A minibinder against a MarR family regulator from Actinokineospora

The target was a DNA-binding transcriptional regulator of the MarR family from Actinokineospora, possibly a single domain of it. The site lay along one helix and the loop and strand beside it, and the starting binder had 90 residues. All structures and binding outcomes here were predicted from modelled interfaces, and none was measured.

Target sequence: MRPIGYWAKELDRRLEAEFERRLGGAGVTRRQWQVLNVLPAPADEVDREMAPFLSSAAELLDGLVDRGWARRGEVVELTGAGFAAREAIGAEVAGLRAKAADGIGDADYLVAVRTLERMVANLE

Starting binder sequence: MSSFFSPESRARAAKIVAKGLPKTREEQEQALRAMGASDEEVEGGLIAFEALSKAEASGKVPLVDPPPEISDEAFVRGYRLVLLLRKASQ

Structure prediction before any mutation:
């Protein structure tokens, strides 16, 4: 049996590859989608939510603004186009999740997620 | 991720799509108007119907811009009505 760290790394690599396969042609990155799901939010809150992945979300947010999906104000907000993009990307991500969870019951999937979350919290 | 719509709106959506999602533009417009959509919200909803159908069929993310004639608010509300109708049809 390989250790959980092997499977965590391999799973993340494969999720990234599947995201790129489904959404890379549209020019959407996994990090852009994660930020779209945080909005609307102050820019510093986006930084906090993205801290596990990025030292700062500023360049990523600028890209979303340039793309017409977000606008900066007192908080960063979704535009109408950004809302539509989040919903459409979300539909693709649901397909990716369904592929990854094939043959896995909902209860087992939730246990796996909660177990990983607990492990991360323990190592903080 | 709770619904933005009342139980009454969810029940209305379920009745409207009892025989499945509307397929023609005319049927889609009728469904949206039956949900109380304004003219602008209907246009947003028609765009949403097309975009979500394309995403399901092709696997491609639709890059949809609101027409300049409608507000972001009306576009989003129309889009949300389509999401409600699709959820109710499942």
């Amino acid at each position: 049996m390989r250790p959980i760290g092997y499977w965590a790394k391999e799973l993340d690599r494969r999720l990234e590859a599947e995201f790129e396969r489904r959404l890379g042609g549209a020019g959407v990155t996994r990090r852009q989608w994660q930020v779209l799901n945080v909005l609307p939010a102050p820019a510093d809150e986006v930084d906090r939510e993205m801290a596990p992945f990025l030292s700062s979300a500023a360049e990523l947010l600028d890209g979303l603004v340039d793309r017409g999906w977000a606008r900066r104000g007192e908080v960063v907000e979704l535009t109408g186009a950004g809302f539509a993009a989040r919903e459409a990307i979300g539909a693709e991500v649901a397909g990716l999740r369904a592929k990854a969870a094939d043959g896995i019951g909902d209860a087992d999937y939730l246990v796996a997620v909660r177990t990983l979350e607990r492990m991360v919290a323990n190592l903080e | 991720m709770s619904s933005f719509f009342s139980p009454e709106s969810r029940a209305r959506a379920a009745k409207i799509v009892a025989k499945g999602l509307p397929k023609t533009r005319e049927e889609q417009e009728q469904a949206l108007r039956a949900m109380g959509a304004s003219d602008e919200e209907v246009e947003g909803g028609l765009i949403a119907f097309e975009a979500l159908s394309k995403a399901e069929a092709s696997g491609k993310v639709p890059l949809v811009d609101p027409p300049p004639e409608i507000s972001d608010e009306a576009f989003v509300r129309g889009y949300r009505l389509v999401l409600l109708l699709r959820k109710a049809s499942q």

The binder began by touching the target with a loop and its fourth helix. In the loop, V61 lay against target L23, A88 and I89, L63 against W69, and P66 against G80 and A81. From the helix, D72 formed a salt bridge with target R71, while F75, V76, Y79, R80 and L83 covered the target helix from G80 to E87. Every edit below was made on the binder.

The first design carried D65W, and its predicted affinity increased relative to the start. The aspartate in the binder loop had only grazed target A81. The tryptophan packed against W69 and A81 and hydrogen-bonded to the backbone of R67. A large ring that can bury nonpolar surface and also donate a hydrogen bond probably suited this spot better than a short acid. D65W was carried forward.

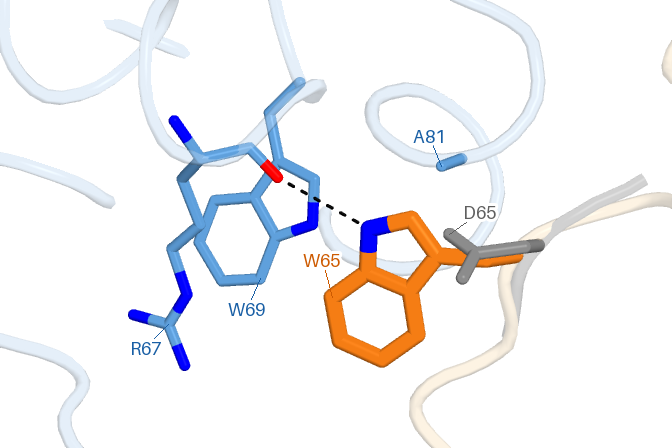
D65W near target R67, W69 and A81, with the old side chain in gray, the new one in orange and the target's residues in blue. Each close-up shows one of several predicted models, with close polar atoms joined by dashes; the text goes by what most predictions agree on, which may be fewer bonds.

What A48V/Y79E did to predicted binding, relative to the best design so far, was reduce it sharply, leaving no reliable pose. Binder A48, in the third helix, had made no lasting target contact, whereas Y79 had rested on target F83, A84 and E87. Replacing that ring with a negative charge beside E87 was a plausible cause, although the two edits were not separated.

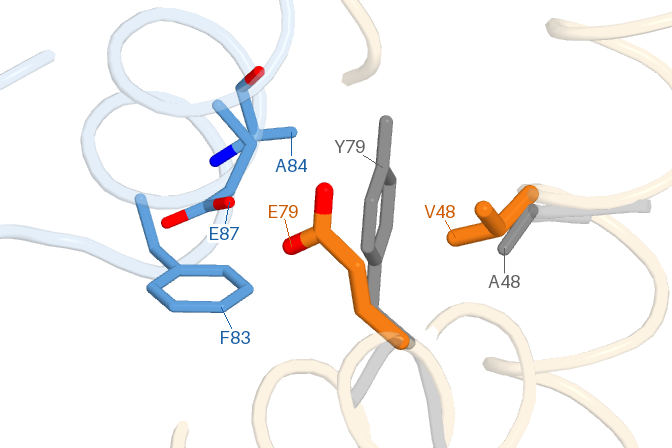
A48V/Y79E laid onto the earlier pose, with Y79E near target F83, A84 and E87.

With F75Y/R80K included, the binder was expected to fall far short of the best design so far, and it could not be placed with confidence. Binder F75 had covered target G80 and A84, small residues that offer a flat surface where an added hydroxyl might be buried without a partner. Binder R80 had leaned on F83, close to the like charge of R86, and lysine kept the charge but lost the flat guanidinium group. Either edit could have been responsible.

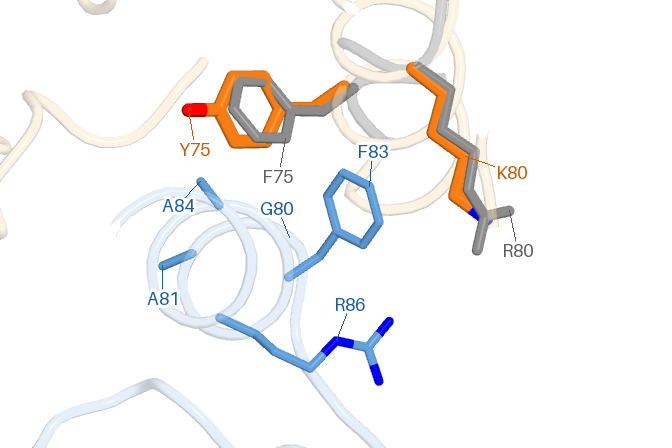
F75Y/R80K laid onto the earlier pose, near target G80, F83, A84 and R86.

In terms of modelled binding, L63F/D72Y made the binder far inferior to the best design so far, with no convincing complex. Binder L63 had sat against target W69 and A85. Binder D72 had paired with R71, packed on T79 and G80, and hydrogen-bonded to the G80 backbone. Tyrosine could not keep the salt bridge, and both new rings may have been too bulky.

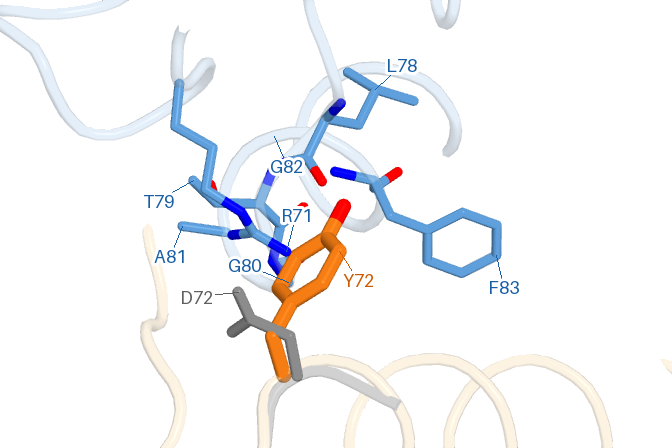
D72Y from L63F/D72Y, laid onto the earlier pose near target R71, T79 and G80.

P66K appeared to leave predicted affinity much lower, and the pose became uncertain. The proline had fitted against target G80 and A81 at the start of the target helix. Lysine presumably loosened the binder loop, and it brought a positive charge to a helix end that generally prefers a negative one.

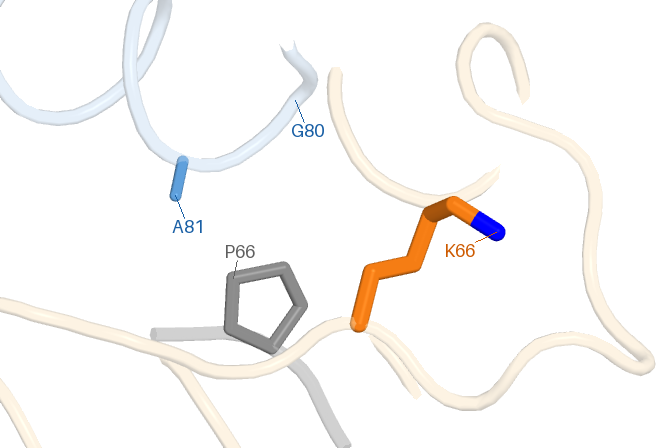
P66K beside target G80 and A81.

Following Y79F, computed binding was greatly reduced and no dependable pose remained. The edit removed only a hydroxyl from the binder ring that had packed on target F83, A84 and E87. Since the tyrosine had shown no hydrogen bond to the target, the contacts did not explain so large a loss.

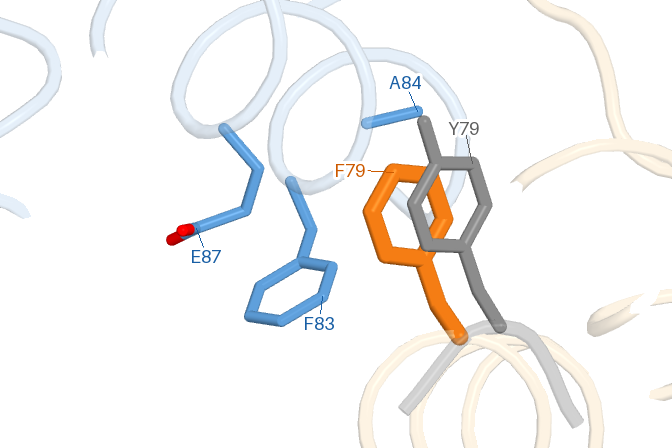
Y79F beside target F83, A84 and E87.

The P66F design fell far below the best design so far in predicted affinity and had no clear placement. A nonpolar ring served no better than lysine against target G80 and A81, so charge alone could not account for both results. The compact shape of proline, or its restraint on the binder backbone, was the likelier requirement.

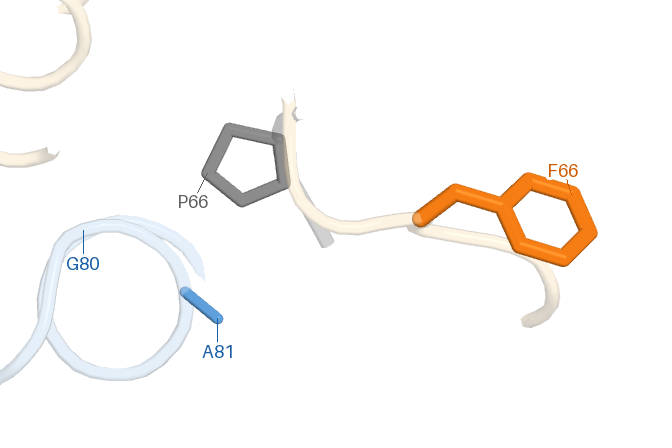
P66F laid onto the earlier pose, beside target G80 and A81.

L63K/V76A cut predicted binding heavily, and the model gave no trustworthy complex. Lysine put a charge where binder L63 had met the nonpolar surfaces of target W69 and A85, and alanine shortened the side chain with which binder V76 had reached F83. Both could have cost hydrophobic packing, in unknown shares.

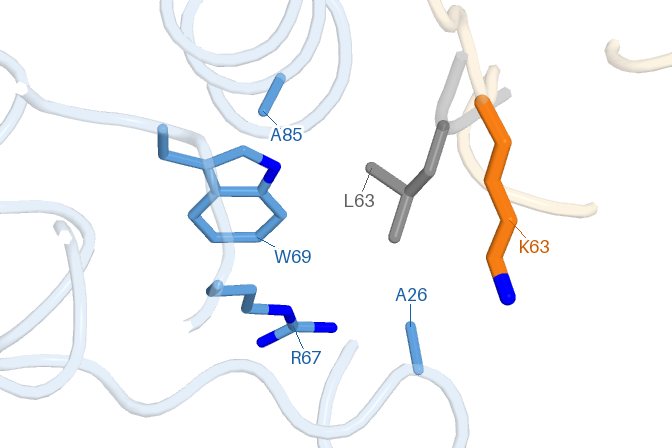
L63K from L63K/V76A, laid onto the earlier pose near target W69 and A85.

A binder containing L63E/R80W was expected to underperform the best design so far by a wide margin, again without a settled pose. Glutamate was an unlikely partner for target W69 and A85. Tryptophan removed the positive charge near target R86 but added bulk against F83, and its own effect could not be read from the pair.

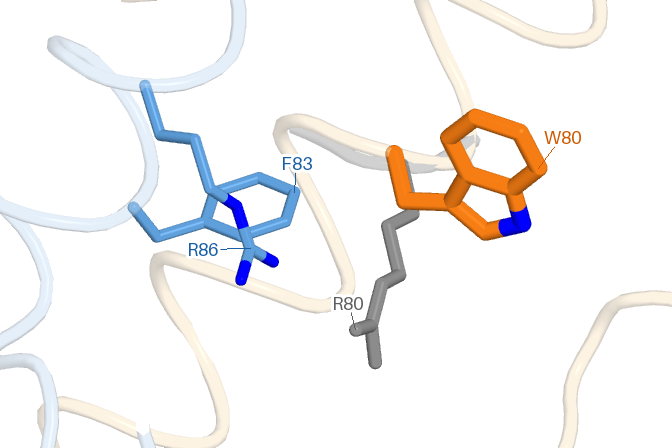
R80W from L63E/R80W, laid onto the earlier pose near target F83 and R86.

R80V made the binder a much poorer predicted partner than the best design so far, with its position on the target unresolved. Removing the like charge near target R86 might have helped, but any such benefit was outweighed. Valine may have been too short to replace the arginine's packing on F83, and it is also less favorable in a helix.

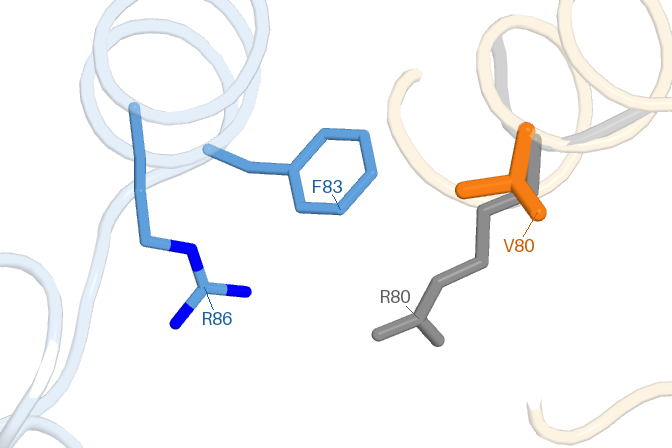
R80V laid onto the earlier pose, near target F83 and R86.

L63V/D72N left modelled affinity far lower and yielded no credible pose. Both edits were chemically mild, but valine shortened the binder's reach toward target W69 and A85, and asparagine removed the charge that had paired with R71. This design could not distinguish the two effects.

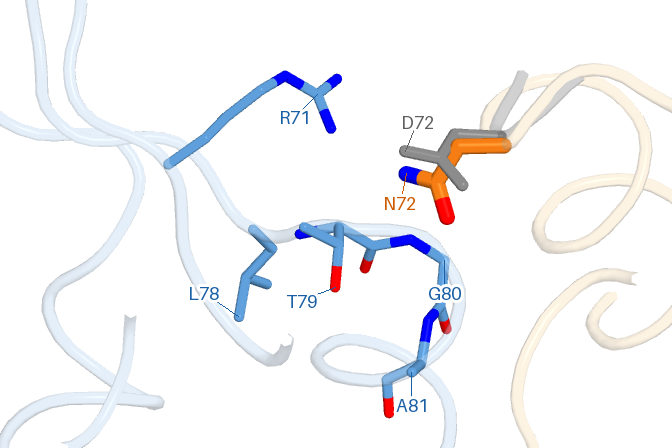
D72N from L63V/D72N, laid onto the earlier pose near target R71, T79 and G80.

After P62M/F75T, predicted binding dropped steeply and the binder had no well-defined place on the target. Binder P62 had packed on target A88 from the loop, and methionine was longer and more flexible. Threonine gave up the broad ring with which binder F75 had covered G80 and A84, a likely cost that was not tested alone.

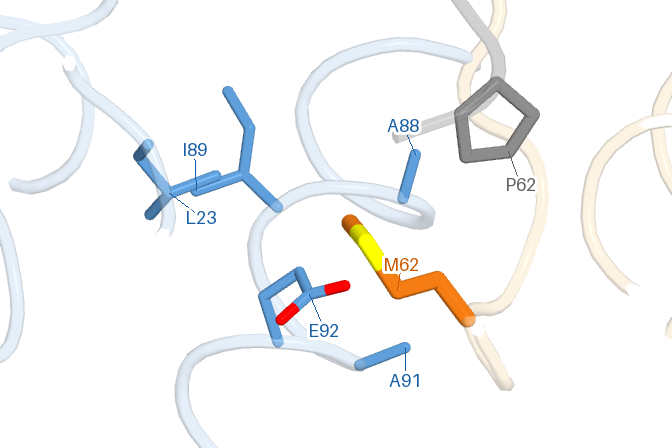
P62M from P62M/F75T, laid onto the earlier pose near target A88, I89 and E92.

With R80I, predicted affinity decreased greatly relative to the best design so far, and the pose was again in doubt. A branched nonpolar side chain slightly larger than valine still did not substitute for arginine against target F83. The arginine's reach or flat tip may have mattered more than its repulsion from R86.

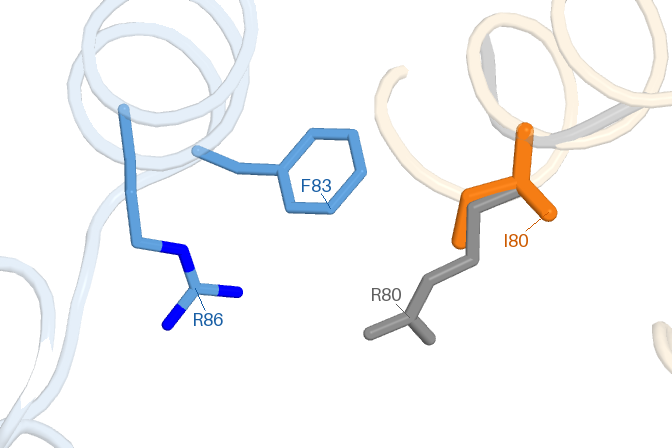
R80I laid onto the earlier pose, near target F83 and R86.

The effect of Y79K on computed binding was a large reduction, with no confident fit to the target. Lysine could in principle have paired with target E87, but it lacked the ring that had spanned F83 and A84. Since phenylalanine had also fared badly, the position seemed to need the whole tyrosine, for reasons the contacts left open.

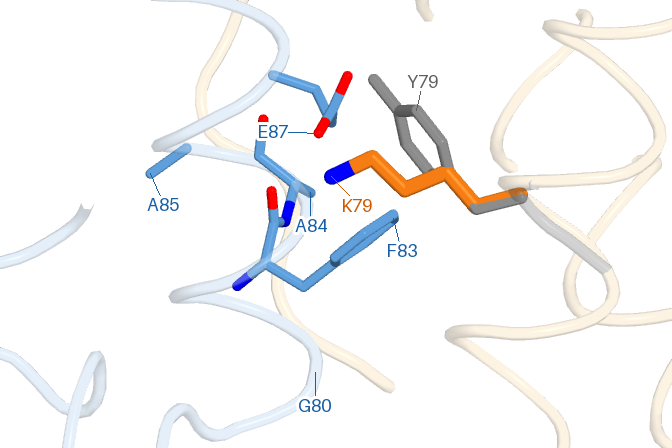
Y79K laid onto the earlier pose, near target F83, A84 and E87.

With S9M/P62A included, the binder was predicted to outbind the best design so far by a wide margin. Position 9, in the binder's first helix, made no steady target contact before or after. A62 only brushed target A88, where the proline had packed, and binder P66 lost its contact with G80. These contacts did not explain the gain. The loop may have settled differently or the methionine may have steadied the fold, but neither edit was tried alone. Both were carried forward alongside D65W.

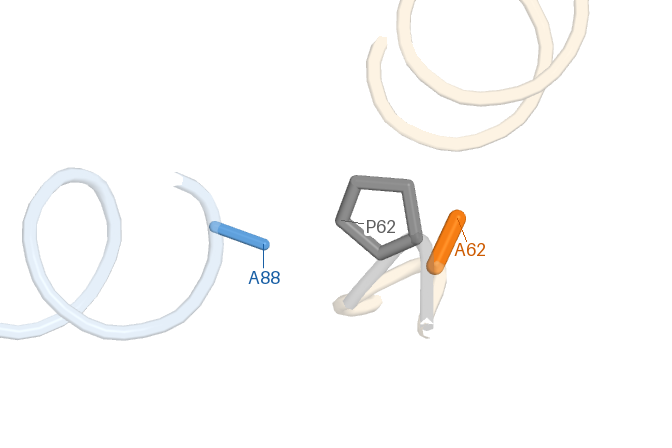
P62A from S9M/P62A, beside target A88.

In modelled binding, D72N made the binder far inferior to the new best design so far, and no reliable pose was found. Asparagine is close to aspartate in size and can still accept a hydrogen bond from the target G80 backbone, but it cannot form the salt bridge with R71. This single edit pointed to the negative charge as important, in keeping with the earlier paired edits at this position.

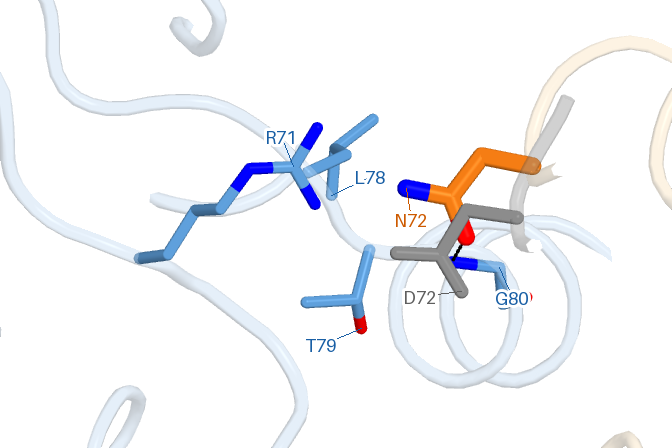
D72N beside target R71, T79 and G80.

The best design overall was S9M/P62A/D65W, which had a confidently modelled interface and was predicted to bind far better than the start.

Final binder sequence: MSSFFSPEMRARAAKIVAKGLPKTREEQEQALRAMGASDEEVEGGLIAFEALSKAEASGKVALVWPPPEISDEAFVRGYRLVLLLRKASQ

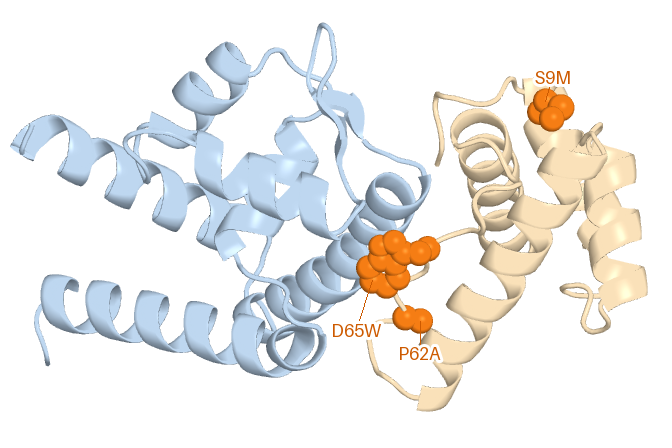
The final complex, with the target in pale blue, the binder in pale orange and the side chains that differ from the start as orange spheres.

On the binder's fourth helix, the predictions favored an aspartate at 72 to meet target R71 and the G80 backbone, a tyrosine at 79 across F83, A84 and E87, and an arginine at 80 against F83, despite nearby R86. They disfavored neutralizing D72, putting phenylalanine or lysine at 79, and putting valine or isoleucine at 80. Binder F75 and V76 supplied nonpolar packing on the same target helix and seemed worth keeping, though they were changed only in pairs. Binder L83, against target E87, was never edited.

In the binder loop, the predictions favored a tryptophan at 65, reaching target W69, A81 and the R67 backbone, and a proline at 66 rather than a long or bulky residue. L63 stayed on target W69 and A85, with every replacement faring poorly in a paired design, and the unedited V61 ended against L23, A88 and E92. Alanine at 62 was favored together with methionine at 9. Overall, the modelled site preferred closely fitted nonpolar and aromatic side chains around one salt bridge, and even conservative substitutions among those contacts were best avoided.